Side-chain edits in a minibinder designed against a Spo0E family phosphatase

The starting design is a 93-residue helical minibinder that lays its second and third helices against a bacterial aspartyl-phosphate phosphatase of the Spo0E family. All structures and outcomes described here come from computational prediction, and none has been tested experimentally.

Target sequence: MIKRQRLDLMVLRLKEQVREAYLSGSFTQMERISTTILEIHNQNRLFMKRNRGCELNLVKKESRQLLNLYSQILILKSRLHKQLFKIS

Starting design: KKEERKEDDKEEIVKIFEKFKGHNLDDIEDILEKLDTVVDRLDKLFRQWKKGGHTEELKKQVKRAFKINDPLEKILDKFFGDDDGDIDIFLDD

Computed backbone of the complex, before any changes:
Amino acid sequence: MIKRQRLDLMVLRLKEQVREAYLSGSFTQMERISTTILEIHNQNRLFMKRNRGCELNLVKKESRQLLNLYSQILILKSRLHKQLFKIS
Amino acid sequence: KKEERKEDDKEEIVKIFEKFKGHNLDDIEDILEKLDTVVDRLDKLFRQWKKGGHTEELKKQVKRAFKINDPLEKILDKFFGDDDGDIDIFLDD
């Protein structure tokens, strides 16, 4: 219960940060969020290597969500470049 | 005359797509690292464009780089599109 609630809040906060970075046209902020995502994912990978119990499903699900958000940032960066190129 | 590099980024994305057949975390990490490299090249080209390097060569390279958008979205949809709808809030319209 508490673990799941914290994971959901973290992903939601990261999603809001991505939205604000995209709306402000800030590639620097999007890259910073991407770095944070990869750091959390790397910590999850270390946890998965150290733990072989049944809690791995929750951590794997979190990492898939984080990598999915990372992939969305790649798409948003590409879209922002295209939009900025069109107006220049 | 001197058109050496054409569809490099698009071809690279297609080759990445052909190589990855699994959906485990290791495969996803590999594909994202390669896709990040391609998007990073687009970012560098655009930064040169913004600094006033509005040459026809750079314009051609930037336009070619934008051709990665459709393959990029299709690859990511293949790996994630079946799982979650919650993250689509960034891709509407």

The interface is long and follows mainly the target's helical stretch from Lys60 to Phe85. At one end, binder Leu25, Ile28, Leu32 and Phe80 gather around target Arg64 and Leu67, while binder Asp26 and Glu29 form salt bridges with target Arg45. In the middle, binder Val39 meets target Leu74 and Lys77. At the other end, binder Phe46, Trp49, Val62 and Phe66 surround target Phe85. The binder's C-terminal loop reaches toward target Lys15, Arg19 and Gln72. Each mutant is made from the current lead, initially the starting design, and is compared with it. Edits always refer to binder positions.

The first edit, p.Leu35Asp, replaces a helix 2 leucine that only grazes target Leu74. Predicted binding is greatly reduced. The mutant cannot be placed on the target with confidence, so its contacts are unknown. A carboxylate in these nonpolar surroundings would probably give up water without gaining a partner, and might also disturb the binder's own helical packing.

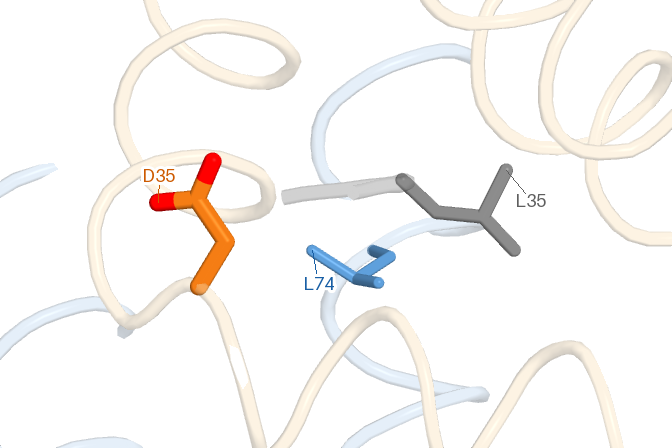
The p.Leu35Asp mutant is overlaid on the earlier pose near target Leu74, with the old side chain gray, the new one orange and target residues blue. Dashes in these pictures mark polar contacts in a single prediction; only those that persist from model to model count as bonds in the text.

In helix 3, p.Phe80Tyr adds a hydroxyl to a ring that rests against target Leu67, Asn68 and Ser71. Predicted binding is essentially unchanged, and the edit is not kept. The tyrosine makes only a glancing contact with target Gln72, while binder Leu25, Leu35 and Phe90 gain contacts that may offset the loss.

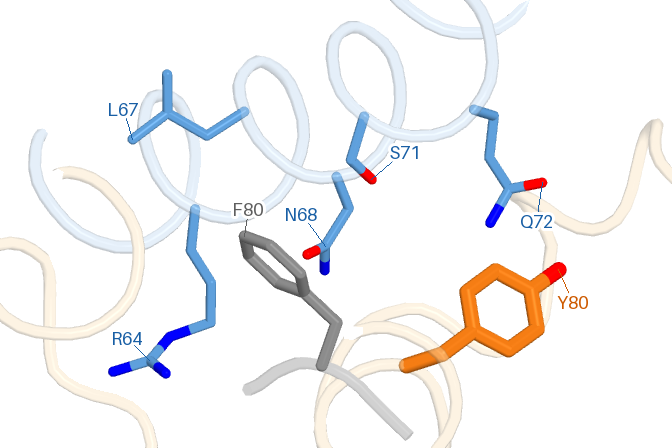
The p.Phe80Tyr edit is shown with target Arg64, Leu67, Asn68, Ser71 and Gln72.

The edit p.Asp83His removes a loop carboxylate that forms a salt bridge with target Arg64. The mutant is predicted to bind about as well as the current lead, which stays in place. The histidine finds no lasting partner on the target, suggesting that this ion pair contributes little, as is common for salt bridges exposed to water.

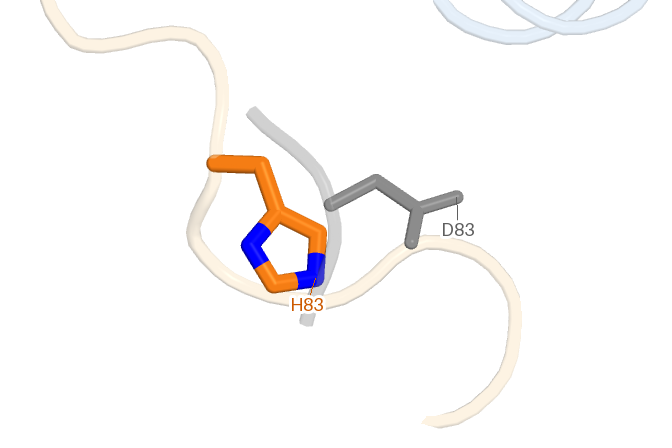
The p.Asp83His edit is shown with the old binder overlaid on the new pose and no target residue near enough to draw.

Binder Ile28 lies against target Leu67, and p.Ile28Thr makes it smaller and more polar. This is expected to reduce affinity, so isoleucine stays. Threonine still reaches the same leucine, but offers it less hydrocarbon and brings a hydroxyl into a nonpolar contact. That poorer match is the likely cost.

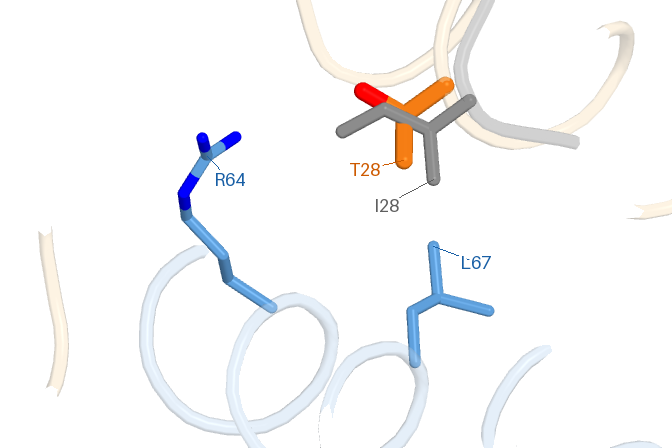
The p.Ile28Thr edit is shown with target Arg64 and Leu67.

With p.Ile87Trp, a large ring replaces a loop residue that touches target Lys15 and Gln72. The effect on predicted binding is negligible, and the edit is set aside. Tryptophan keeps the contact with the glutamine and loses the one with the lysine. The loop may be mobile enough to accommodate the bulk without profiting from it.

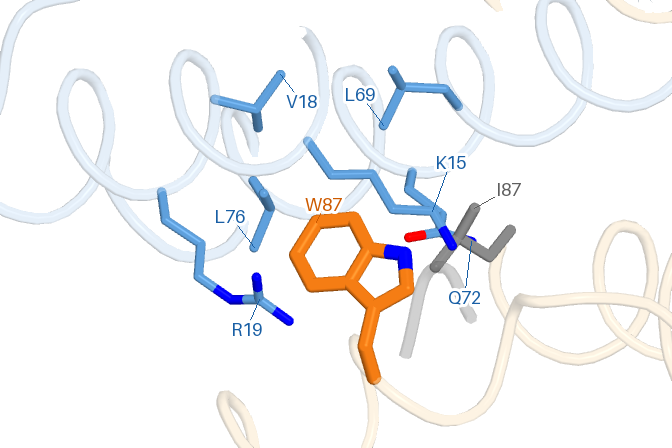
The p.Ile87Trp edit is shown, with the old binder overlaid on the new pose, among target Lys15, Val18, Arg19, Leu69, Gln72 and Leu76.

The edit p.Val62Ile adds one carbon to a helix 3 side chain in contact with target Phe85. Predicted binding is improved, and this mutant becomes the current lead. Isoleucine meets the same ring and plausibly fills the space beside it more closely. Other contacts shift too: binder Glu73 gains a hydrogen bond to target Ser78, and binder Asp43 moves away from the like charge of target Glu31.

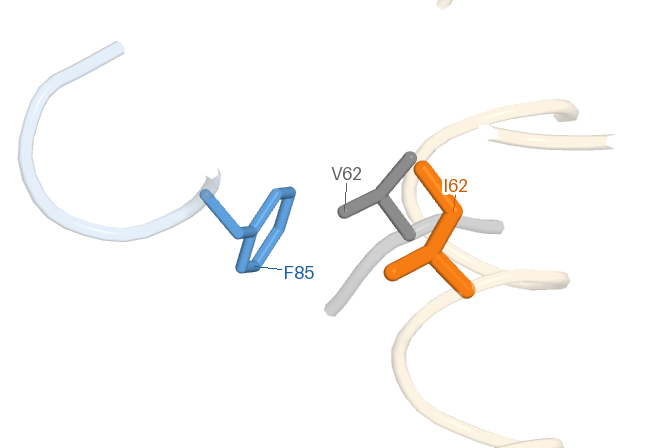
The p.Val62Ile edit is shown with target Phe85.

Nearby, binder Phe46 contacts target His81, Leu84 and Phe85, and p.Phe46Leu exchanges its ring for a branched aliphatic group. Predicted binding holds steady, and the current lead is retained. Leucine keeps target His81 and Phe85 but no longer reaches Leu84, so an aromatic ring appears dispensable here.

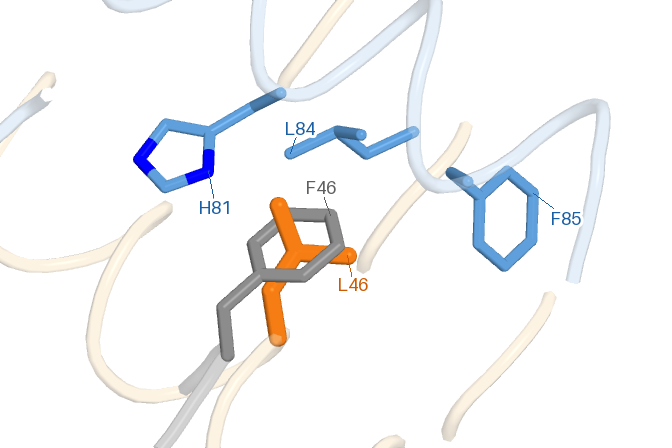
The p.Phe46Leu edit is shown with target His81, Leu84 and Phe85.

The same phenylalanine, with the same three partners, gives way to an unbranched chain in p.Phe46Met. The edit is predicted to boost binding and joins p.Val62Ile in the current lead. Methionine touches target His81 and Phe85, just as leucine does, so the identity of its partners does not explain the difference. Its flexible chain may settle between the two rings more easily than either alternative.

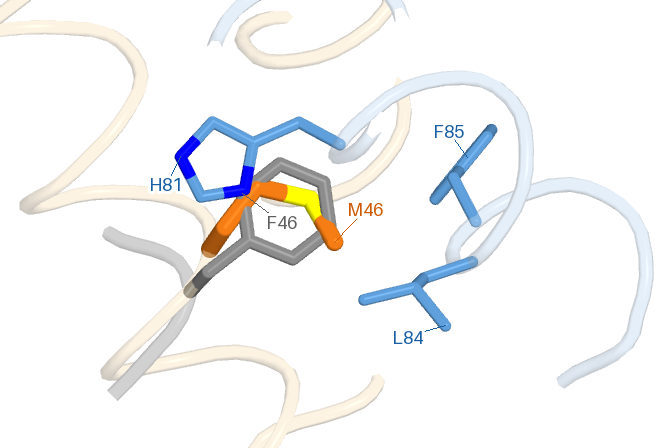
The p.Phe46Met edit is shown with target His81, Leu84 and Phe85.

The edit p.Ile62Phe further enlarges the side chain at position 62, which lies against target Phe85. It is computed to be strongly unfavorable and is discarded. The new ring still contacts target Phe85, but neighboring binder Lys63 loses its own contact with that residue. Together, the variants suggest a space of limited size, which isoleucine fills better than valine and phenylalanine overcrowds.

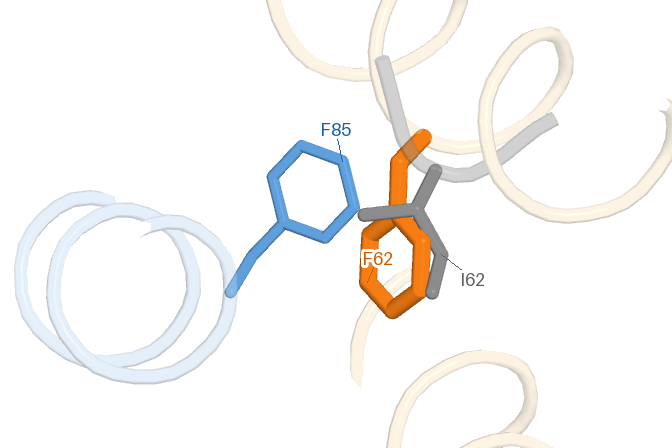
The p.Ile62Phe edit is shown with target Phe85.

Back in the loop, p.Asp86Met replaces an aspartate that only brushes target Leu7 and Lys15. Predicted affinity stays about level, and aspartate is kept. Methionine settles against target Gln72, while the salt bridge to target Arg64 passes from binder Asp84 to Asp83. The loop seems to trade one arrangement for another of similar value.

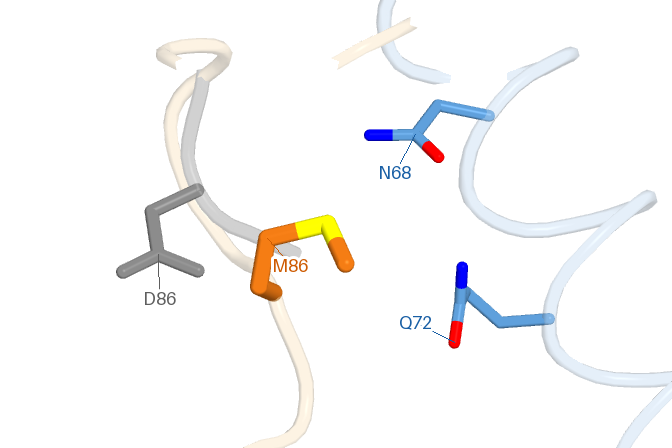
The p.Asp86Met edit is shown with target Asn68 and Gln72.

In the current lead, binder Phe80 contacts target Leu67 and Asn68, and p.Phe80Ile substitutes a shorter, branched side chain. The mutant is predicted to bind worse and is dropped. Isoleucine loses the target leucine and only skims Asn68 and Ser71. Tyrosine also loses contacts here yet is tolerated, so contacts alone are an incomplete explanation. Aromatic bulk may help support this end of the binder's helix.

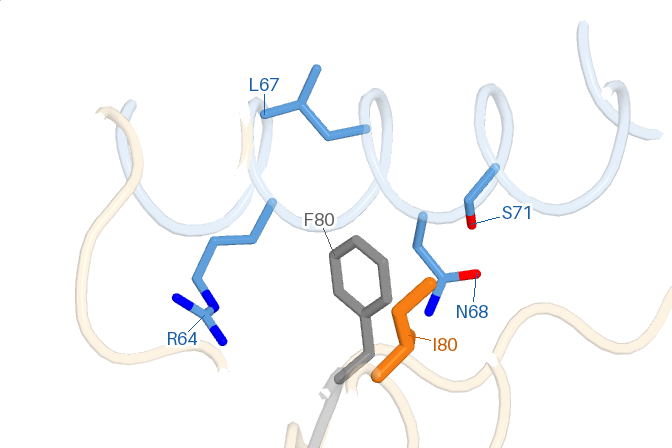
The p.Phe80Ile edit is shown with target Arg64, Leu67, Asn68 and Ser71.

The edit p.Ile87Leu moves the branch point of a side chain that now touches target Leu7, Asn68, Leu69 and Gln72. No appreciable change in binding is predicted, and the current lead stands. Leucine retains only the asparagine contact, which suggests that the others carry little weight.

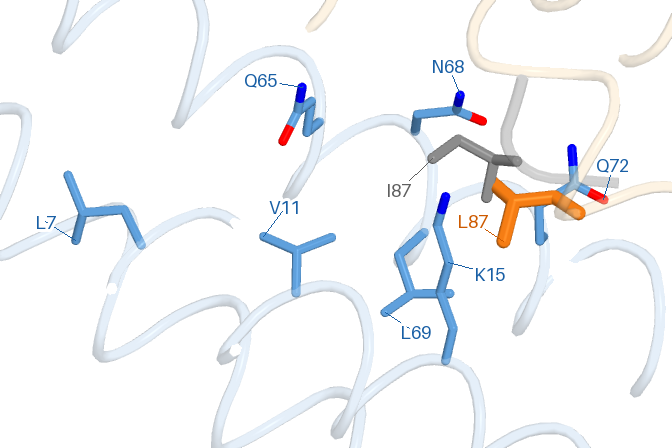
The p.Ile87Leu edit is shown with target Leu7, Val11, Lys15, Gln65, Asn68, Leu69 and Gln72.

Binder Asn69, in helix 3, is by now only in faint contact with target Ser78, and p.Asn69Glu lengthens it and adds a negative charge. The edit is expected to enhance affinity, and the current lead now carries it along with p.Met46 and p.Ile62. Glutamate both lies against the serine and forms a hydrogen bond with it. Its extra reach probably secures this contact, and its charge may suit a surface that includes target Arg79 and Lys82.

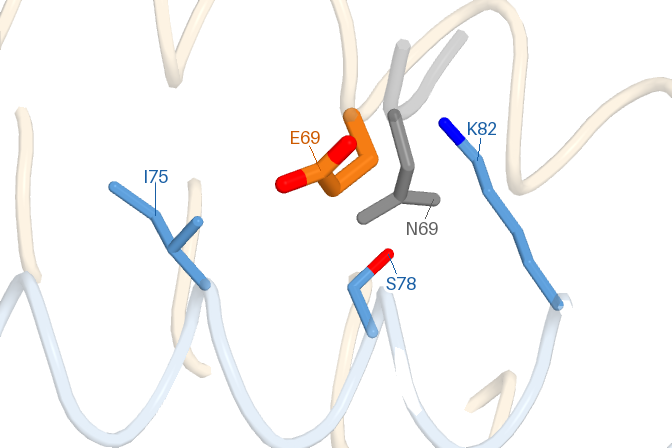
The p.Asn69Glu edit is shown with target Ile75, Ser78 and Lys82.

About one helical turn away, p.Phe66Tyr modifies a ring that contacts target His81, Lys82 and Phe85. Predicted binding is much the same, so phenylalanine remains. Tyrosine lies against target Ser78 and Lys82 and forms hydrogen bonds to their backbone, but leaves His81 and Phe85. The polar gains may roughly balance the lost ring contacts.

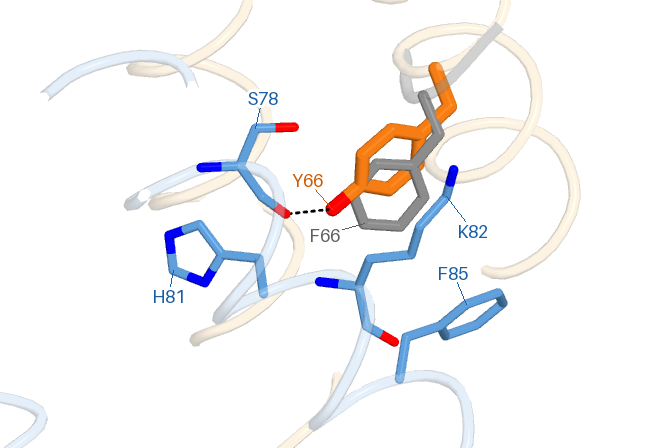
The p.Phe66Tyr edit is shown with target Ser78, His81, Lys82 and Phe85.

The edit p.Phe66Glu puts a carboxylate in place of that same ring among target His81, Lys82 and Phe85. It is predicted to diminish binding sharply and is not adopted. Glutamate contacts only the lysine, and a new salt bridge from binder Glu69 to that residue does not make up the deficit. Unlike tyrosine, it removes the aromatic bulk, and it probably leaves a gap and a poorly hydrated charge at a largely nonpolar site.

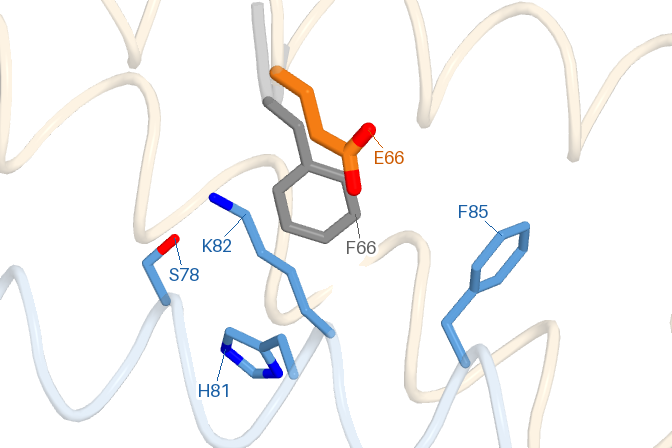
The p.Phe66Glu edit is shown with target Ser78, His81, Lys82 and Phe85.

The edit p.Ile87Leu recurs in the current lead, where the isoleucine touches target Gln65 and Asn68 and makes a backbone hydrogen bond with Gln72. Predicted binding is again unchanged, and isoleucine is kept. Leucine contacts target Val11 and Gln65 and preserves the hydrogen bond, which needs no particular side chain. The shifting partners of this position are consistent with a loosely held loop.

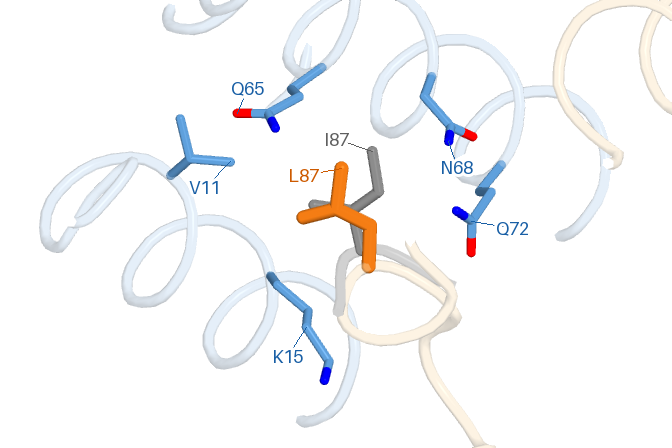
The p.Ile87Leu edit is shown with target Val11, Lys15, Gln65, Asn68 and Gln72.

With p.Asp84Ala, the loop loses a carboxylate that has no persistent target partner in the current lead. The edit is computed to be neutral and is not carried forward. Alanine likewise stays clear of the target, so there is probably little to gain or lose.

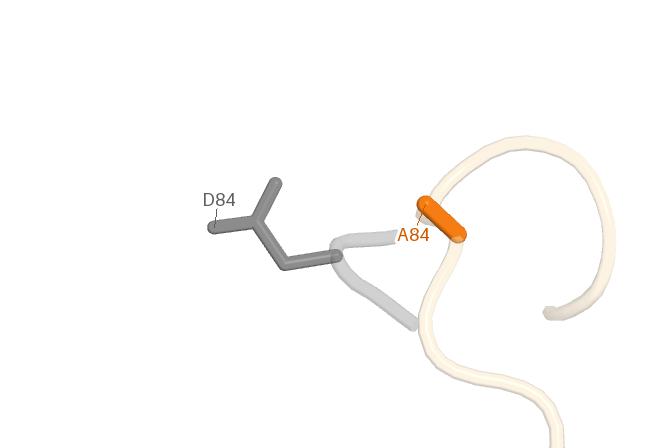
The p.Asp84Ala edit is shown, with no target residue near enough to draw.

At the center of the interface, p.Val39Phe enlarges a helix 2 residue that sits against target Leu74 and Lys77. Predicted binding is reduced, and valine is retained. The ring keeps target Leu74 and exchanges Lys77 for Ser78, while binder Leu35, Met46 and Lys59 each lose a contact. It may act as a wedge between closely spaced helices.

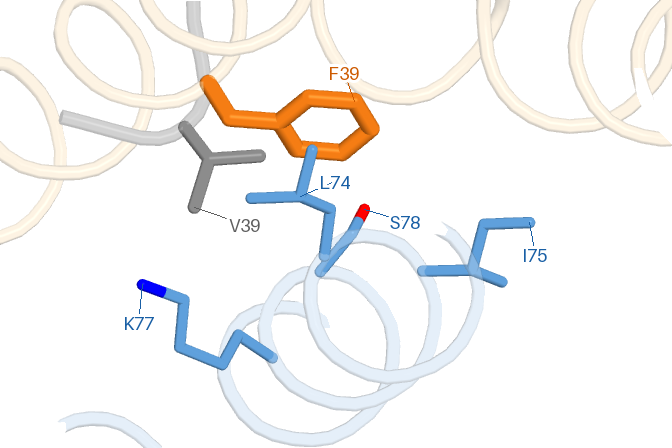
The p.Val39Phe edit is shown with target Leu74, Ile75, Lys77 and Ser78.

The best design overall is therefore p.Phe46Met + p.Val62Ile + p.Asn69Glu. It is predicted to bind far better than the starting design, and its interface is modelled with confidence.

Final design: KKEERKEDDKEEIVKIFEKFKGHNLDDIEDILEKLDTVVDRLDKLMRQWKKGGHTEELKKQIKRAFKIEDPLEKILDKFFGDDDGDIDIFLDD

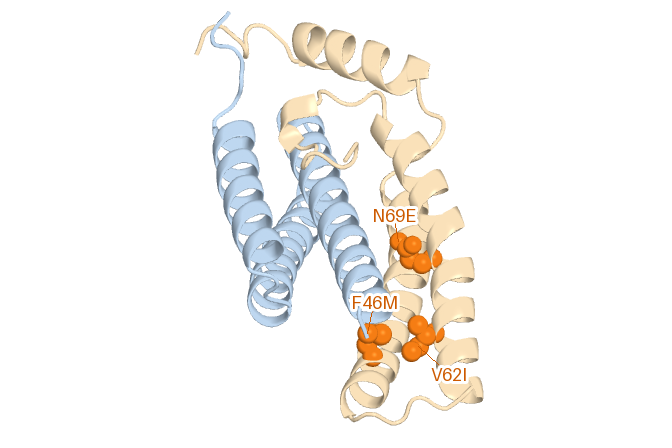
The final complex is shown with the target pale blue, the binder pale orange and the side chains that differ from the start as orange spheres.

For this target, the predictions favor nonpolar side chains of well-matched size along binder helices 2 and 3. Around target His81 and Phe85, they prefer methionine at binder position 46, isoleucine at 62 and an aromatic ring at 66. Near target Leu74, they favor keeping leucine at 35 and a compact valine at 39, and near target Leu67, isoleucine at 28 and an aromatic residue at 80. Glutamate at 69 provides a favored polar contact with target Ser78. The salt bridges from binder Asp26 and Glu29 to target Arg45 are present in both the starting and final designs, although no edit tests them.

The predictions argue against acidic residues at binder positions 35 and 66, oversized rings at 39 and 62, and smaller side chains such as threonine at 28 or isoleucine at 80. Loop positions 83, 84, 86 and 87 tolerate every substitution tried, but none of those substitutions improves predicted binding.